# Side-chain preferences of a minibinder against a DUF6314 protein

The binder covers a surface of the Rhodobacterales DUF6314 domain-containing protein that is built mainly from β-strands, with an exposed strand edge, aromatic patches and several charged loops. Because the structures and outcomes are computed rather than measured, every effect on binding is a prediction.

Target sequence: MTLQLADFTGLWTISRQIDDRRAASGQGAARLAGTCDFTLDSEGLMQEERGLLYMPGVDTPFEAARRYLWRAEGALITVFFDDGRYFHSFDPCQTHPEAYHDCTPDRYEVRYDFSKWPIWRARWRVIGPRKDYVSVTEYWRAPSGGAGLNGTAY

Starting 94-residue minibinder: MLKLRRRILDGDGRPAILQADADRYRGDIRLDVRLFDADGNELIRIIADFMARGSQSVRLEKATARYNPALTADIEEMINDGRDAAETEASNRR

In silico complex, binder last:
Amino acid sequence: MTLQLADFTGLWTISRQIDDRRAASGQGAARLAGTCDFTLDSEGLMQEERGLLYMPGVDTPFEAARRYLWRAEGALITVFFDDGRYFHSFDPCQTHPEAYHDCTPDRYEVRYDFSKWPIWRARWRVIGPRKDYVSVTEYWRAPSGGAGLNGTAY
Amino acid sequence: MLKLRRRILDGDGRPAILQADADRYRGDIRLDVRLFDADGNELIRIIADFMARGSQSVRLEKATARYNPALTADIEEMINDGRDAAETEASNRR
């Protein structure tokens, strides 16, 4: 599998499960359902997530949104927070690339899975003094007008 | 930055939007909570800080004369629920 930054472009449907590994059993997981849209900007792609976030024990879901910036830097894709600060880098040519981000006292670790492209996953683990979460997001192409599936040459 | 929104009814039964911009910095959580009326006017702004070491503070940054004490419960719920969401969804910054 040889992916490059441009392969991520466009609208994805997302489903996310967030499991708090320190929570009492039976509490359920947080979940998000929505979209992730990668659009061109001056230096690469802007990733925008939007969706409904359902927290355990909370009656009213949030409408949630956030952004990241994706850049090709040599053989790597580098991901930045929306203010331009570094988040992590990964090699899109690997089928299961891994990365981390240390932000004391927490550490963010990610493993991507591109083995079933264009369905892909990101598995994050966030470990800190008061937290141990695992978040798995699955991405698949959002439906476009029927011609998009058959009429897409690229 | 994680942006969270809820649609509520104000004290007069009119639509309003509670918004929290959630940010994490070195394990601390800041919620910038704003209430907007149906016309987009900002009625209340509150900064809630939750320190990694456990201390917390809430500051009222703006309140208009249209603040209704009945909305206090909605705002507190937004802060509490927003803190939980920020714990799990917001990315740390340096």

The binder's first strand pairs with target Glu63 and Ala65. Its helix runs from target Phe62 toward Ile18 and Tyr133, and its C-terminal loop reaches target Phe81 and Tyr108. Each variant is compared with the baseline, the best design up to that point.

## R7Q/N92E

Binder Arg7 forms a salt bridge with target Glu63, while Asn92 hydrogen-bonds to target Cys103 and Tyr108. Put simply, R7Q/N92E is predicted to make the binder hold far less tightly, and it is dropped. No reliable pose emerges, so the lost salt bridge and the added acid are only possible causes.

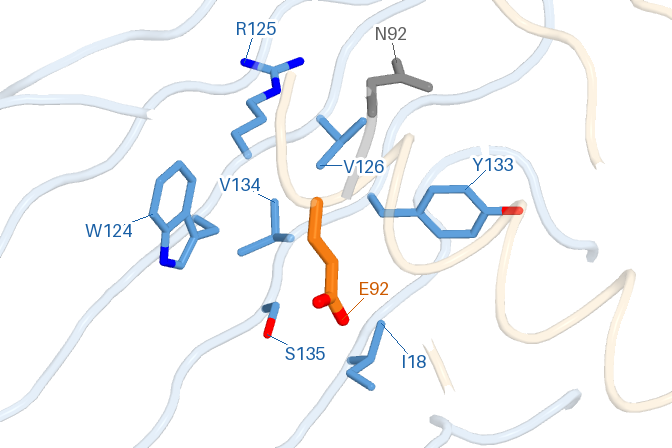
N92E is overlaid on the baseline pose near target Trp124 and Tyr133, with the old side chain gray, the new one orange and target residues blue. Only one of the repeated predictions is pictured each time, with dashes for its possible hydrogen bonds; a bond that most other predictions lack is treated as absent in the text.

## D81S/R94V

In the binder's helix, Asp81 lies against target Val58 and Phe62, and the backbone of terminal Arg94 bonds to target Arg85. With D81S/R94V, predicted binding rises sharply, and this variant becomes the baseline. Ser81 meets target Met55 and Phe62, whereas Val94 only grazes Arg85. Removing a carboxylate from a nonpolar patch plausibly lowers the cost of shedding water, although neither edit is tested alone.

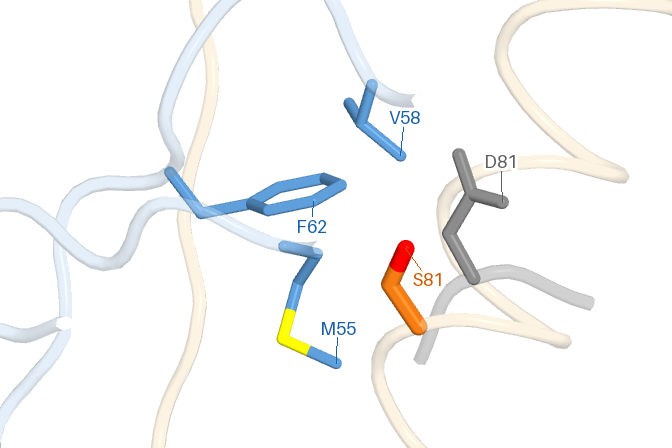
D81S is shown with target Met55, Val58 and Phe62.

## K3R/E77Y

Binder Lys3 pairs through its backbone with target Ala65, and helical Glu77 rests on target Val58. The computed verdict on K3R/E77Y is an impaired binder, so the baseline stands. Arg3 keeps the pairing and Tyr77 adds contact with target Phe62, but binder Arg5 loses its salt bridge to Glu63 and Arg6 its bond to Thr60. The larger ring may disturb the neighboring strand.

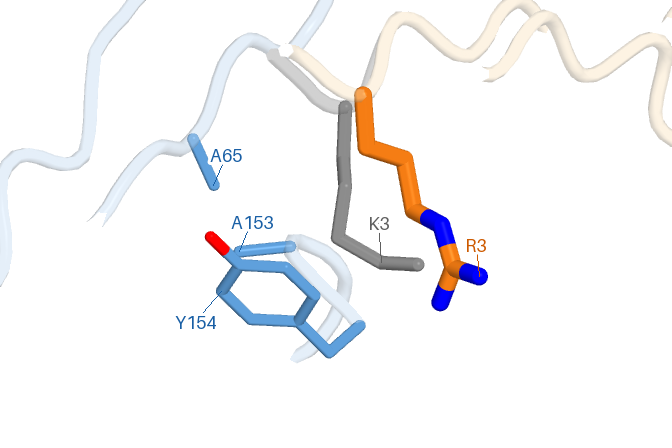
K3R is shown with target Ala65, Ala153 and Tyr154.

## A90D

Ala90, in the binder's terminal loop, sits against target Phe81, Phe87 and Tyr108. After A90D, the modeled complex stays about as stable, and the edit is not kept. Asp90 leaves these rings and merely brushes target Arg66, while binder Glu89 gains a salt bridge to Arg16. Local rearrangement may offset the lost packing.

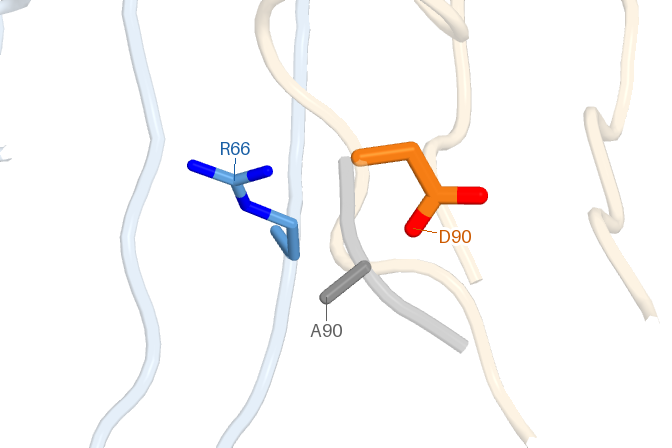
A90D appears beside target Arg66, with the old binder overlaid on the new pose.

## M1Y/A85V

Binder Met1 lightly touches target Ala65, Arg66 and Asp82, and helical Ala85 just reaches target Leu53 and Met55. In short, M1Y/A85V is expected to loosen binding greatly and is discarded. Tyr1 packs against Ala65 and Arg66, and Val85 against Leu53 and Met55. These closer contacts do not explain the loss, though β-branched valine generally suits a helix less well than alanine.

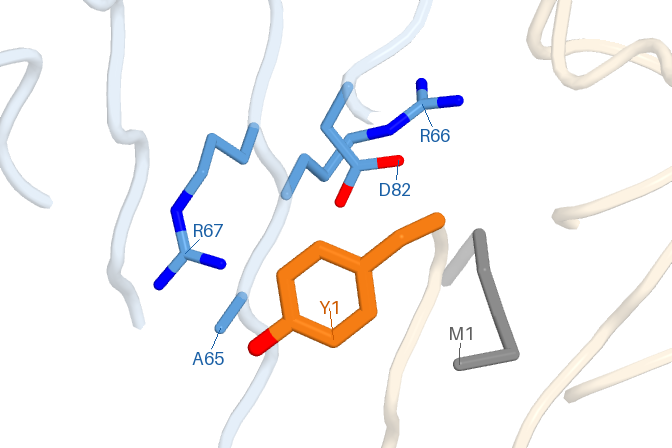
M1Y is shown with target Ala65, Arg66, Arg67 and Asp82.

## M1W/N92Y

Binder Met1 makes only glancing contacts, while Asn92 now touches target Phe81 and bonds through its backbone to Arg85. With M1W/N92Y, predicted binding falls steeply, leaving the baseline in place. The variant cannot be positioned with confidence. Either bulky ring might be hard to accommodate, but no contacts are available to confirm this.

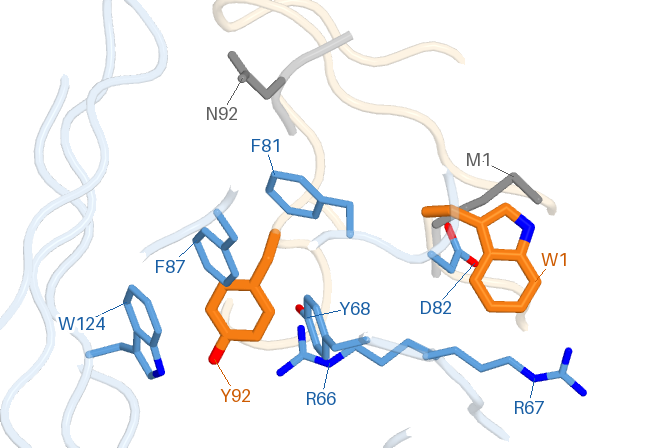
N92Y and M1W are overlaid on the baseline pose near target Arg66, Tyr68, Phe81 and Trp124.

## K3R/S91P

Binder Lys3 pairs with target Ala65, and loop residue Ser91 skims target Phe81, His101 and Cys103. The prediction for K3R/S91P is an improved binder, and both edits are carried forward. Arg3 preserves the backbone bond, while Pro91 nestles against target Tyr68, Phe81 and Phe87. Proline seems the likelier contributor, since its nonpolar ring suits this aromatic pocket, but its effect is not isolated.

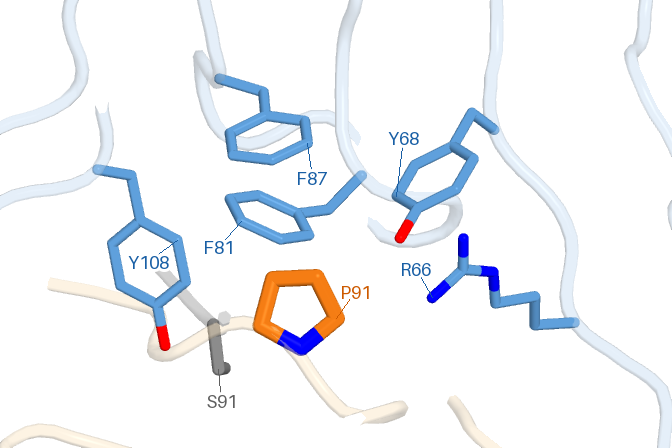
S91P appears among target Tyr68, Phe81, Phe87 and Tyr108, with the old binder overlaid on the new pose.

## R24Q

Arg24, on the binder's second strand, forms a salt bridge with target Asp106 but lies near the positive Lys131. Owing to R24Q, the modeled complex strengthens, and the edit joins the baseline. Gln24 hydrogen-bonds to Lys131. Exchanging repulsion for a neutral polar contact apparently outweighs the lost salt bridge.

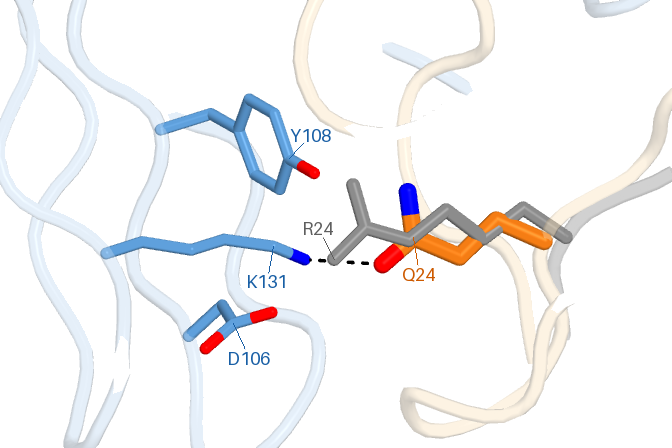
R24Q is shown with target Asp106, Tyr108 and Lys131.

## Y25G/E89K

Binder Tyr25 scarcely reaches target Asp83 and Arg85, whereas helical Glu89 forms salt bridges with target Arg16 and Arg66. Put simply, Y25G/E89K gives a far weaker predicted grip and is set aside. Lys89 loses both bridges and brings positive charge close to Arg16, a likely penalty. Gly25, which only grazes target Cys103, may also destabilize the binder's second strand.

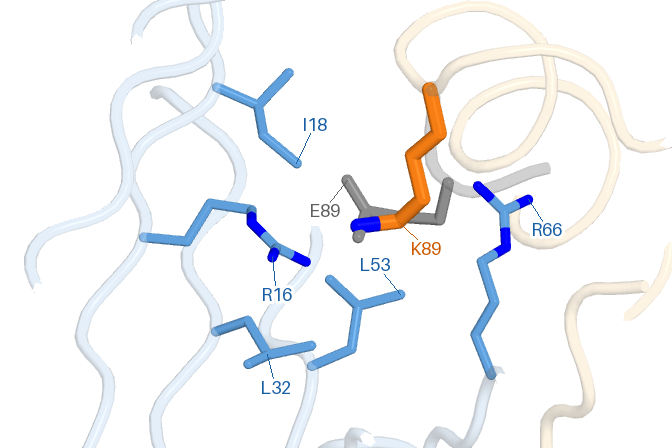
E89K is shown with target Arg16, Leu53 and Arg66.

## P91Y

Binder Pro91 occupies the pocket formed by target Tyr68, Phe81, Phe87 and Tyr108. With P91Y, computed binding stays roughly level, so proline remains. Tyr91 trades contact with Tyr68 for target Trp124, suggesting that the pocket accepts a larger ring without rewarding it.

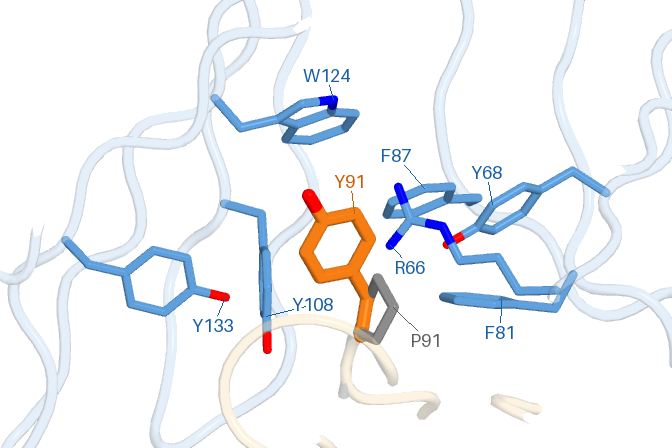
P91Y is shown with target Tyr68, Phe81, Phe87, Tyr108 and Trp124.

## M78W/P91Y

In the binder's helix, Met78 leans on target Phe62, while Pro91 sits in the aromatic pocket. The modeled verdict on M78W/P91Y is an essentially equivalent binder, and neither edit is retained. Tyr91 repeats its contacts and Trp78 still meets Phe62. That target ring gains binder Ala85 as a partner but loses Arg6, perhaps an even exchange.

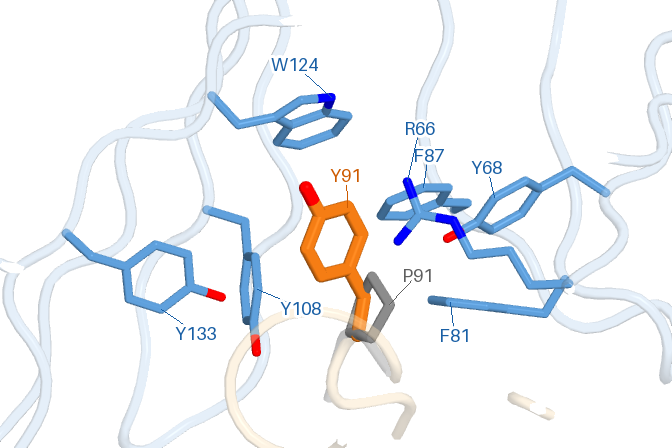
P91Y in this double variant is shown with target Phe81, Phe87, Tyr108 and Trp124.

## S81L/V94R

Binder Ser81 touches target Phe62, and Val94 contacts target Cys103 and bonds through its backbone to Arg85. After S81L/V94R, the complex is predicted to hold much as before, and the baseline is unchanged. Leu81 additionally reaches target Val58, and Arg94 adds a bond to the backbone of target Asp102. That arginine can return supports the inference that the earlier gain comes from removing Asp81.

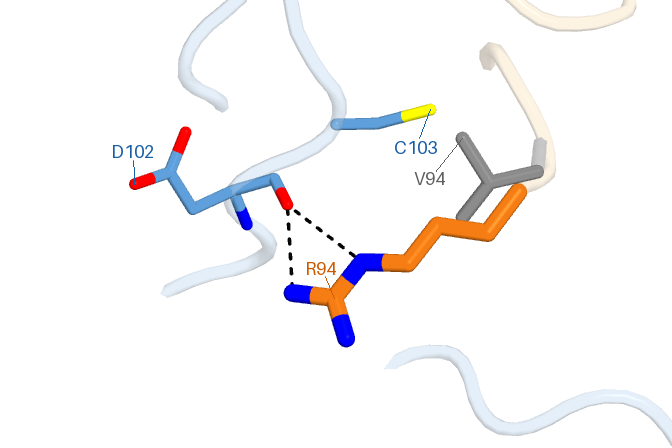
V94R is shown with target Asp102 and Cys103.

## Q24N/N92M

Binder Gln24 bonds to target Lys131, while Asn92 bonds to target Asp106 and, through its backbone, to His101 and Tyr108. In brief, Q24N/N92M is expected to bind about as tightly and is not adopted. The shorter Asn24 loses its hydrogen bond, while Met92 keeps the backbone bonds and lies against target Cys103, Asp106 and Tyr108. Avoiding positive charge at position 24 may matter more than bonding to Lys131.

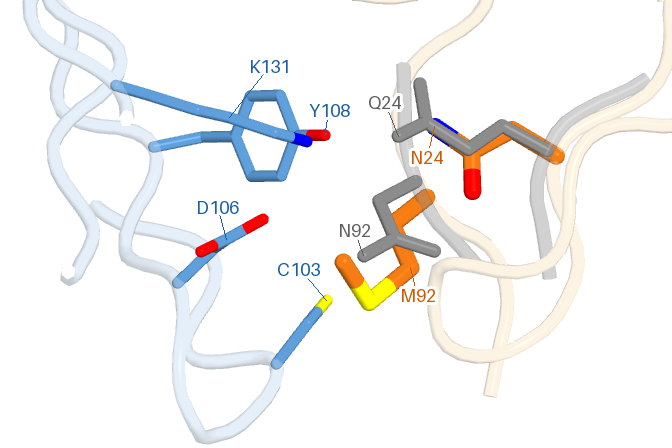
N92M and Q24N are shown with target Cys103, Asp106, Tyr108 and Lys131.

## R3L/A85W

Binder Arg3 pairs with target Ala65, and Ala85 rests on target Met55. With R3L/A85W, modeled binding drops sharply, and the baseline stays. Leu3 maintains the pairing, and Trp85 contacts target Leu53 and Met55 as binder Glu89 loses touch with Leu53. Both variants that enlarge position 85 fare badly, hinting at limited room, although each carries another edit.

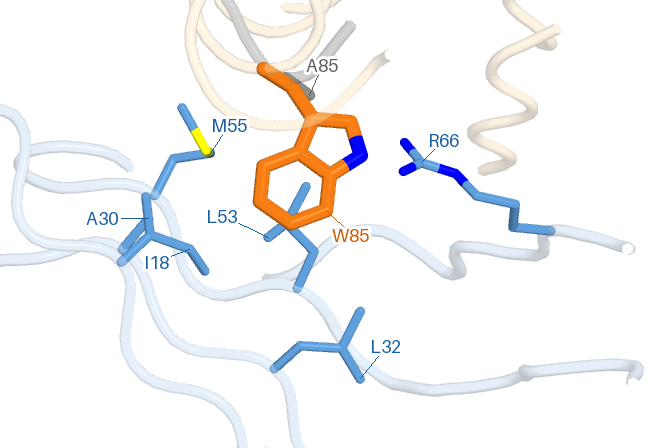
A85W is shown with target Ile18, Leu32, Leu53 and Met55.

## P91I

Binder Pro91 lies among target Tyr68, Phe81, Phe87 and Tyr108. The prediction for P91I is a comparable binder, so proline is kept. Ile91 retains these partners except Tyr68, which suggests that hydrophobic packing here matters more than proline's rigidity.

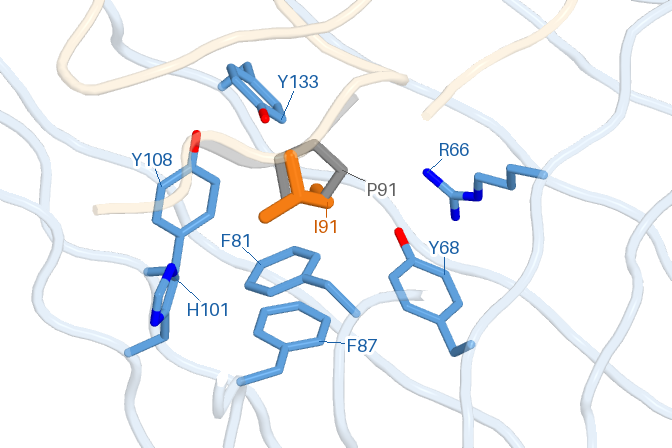
P91I is shown with target Tyr68, Phe81, Phe87 and Tyr108.

## R5K

Binder Arg5 pairs backbone to backbone with target Glu63. Following R5K, the computed strength of the complex is about the same, and arginine stays. Lys5 preserves both the pairing and the positive charge, which probably accounts for the tolerance.

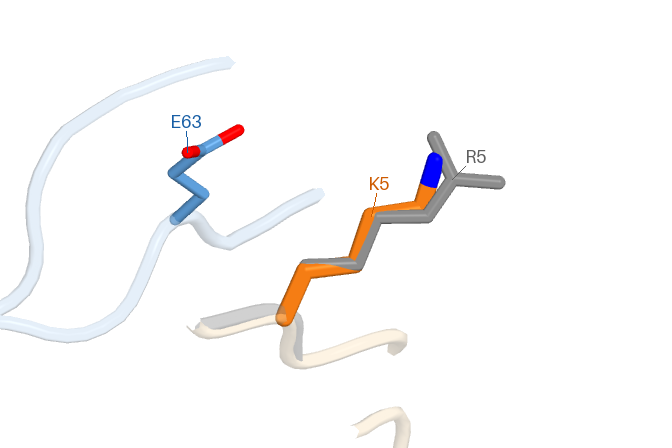
R5K is shown with target Glu63.

## R3H

Binder Arg3 holds target Ala65 through the main chain. Put simply, R3H leaves the predicted grip much as it is and is not carried forward. His3 keeps the bond and adds packing against Ala65, consistent with a position that contributes chiefly through its backbone.

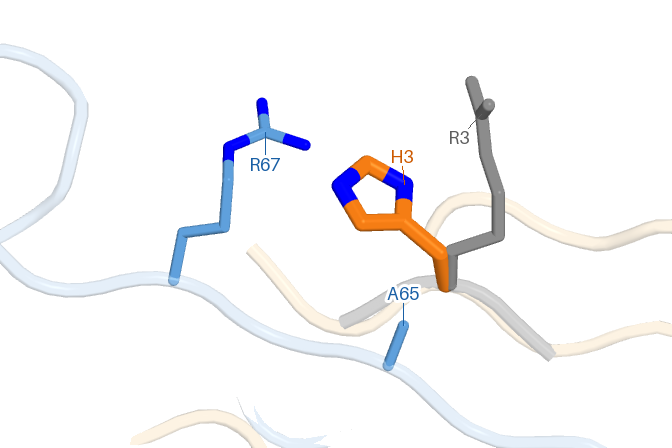
R3H is shown with target Ala65 and Arg67.

## E87D/T88I

In the binder's helix, Glu87 forms a salt bridge with target Arg130, and Thr88 contacts target Ile18 and Tyr133. With E87D/T88I, predicted binding hardly moves, and the baseline stands. The shorter Asp87 loses the bridge, while Ile88 keeps threonine's contacts and adds target Met55. The changes may cancel, or each may be minor.

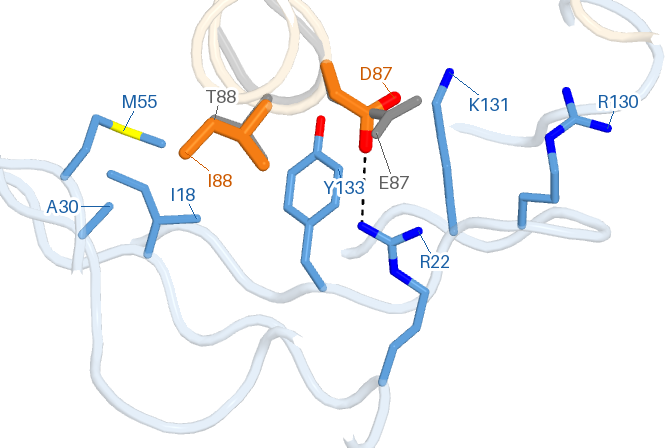
T88I and E87D are shown with target Ile18, Met55, Arg130 and Tyr133.

## K3R/R24Q/D81S/S91P/R94V in combination

The best design overall carries these edits and is predicted to bind far better than the start, with a confidently modeled interface.

Its sequence: MLRLRRRILDGDGRPAILQADADQYRGDIRLDVRLFDADGNELIRIIADFMARGSQSVRLEKATARYNPALTADIEEMINSGRDAAETEAPNRV

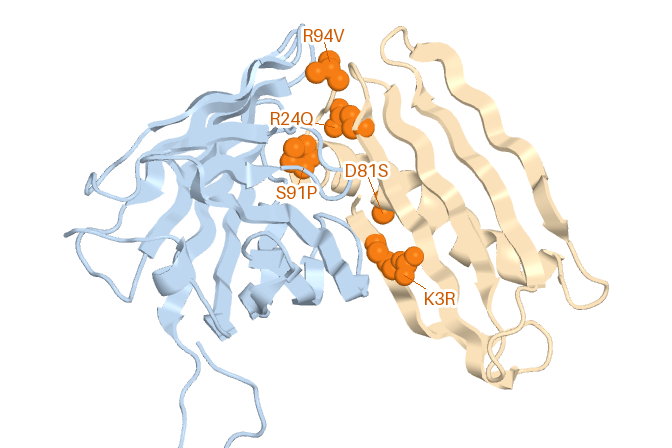
The whole complex shows the target in pale blue and the binder in pale orange, with side chains that differ from the start as orange spheres.

The predictions favor a binder whose positions 3 and 5 pair through the backbone with target Ala65 and Glu63, with some freedom of side chain. Binder Leu4, Arg6 and Met78 cover target Phe62, joined by an uncharged residue such as serine or leucine at 81. Position 91 suits a side chain that can pack into the aromatic pocket, whether proline, isoleucine or tyrosine, and position 24 suits a neutral amide near target Lys131.

Paired edits suggest, less firmly, keeping binder Arg7 opposite target Glu63, Glu89 opposite target Arg16 and Arg66, and a small residue at 85. They also caution against aspartate at binder position 81, glutamate or tyrosine at 92, glycine at 25, and aromatic rings at 1 or 77. Across this surface, the predictions favor matching local charge and polarity over simply adding bulk.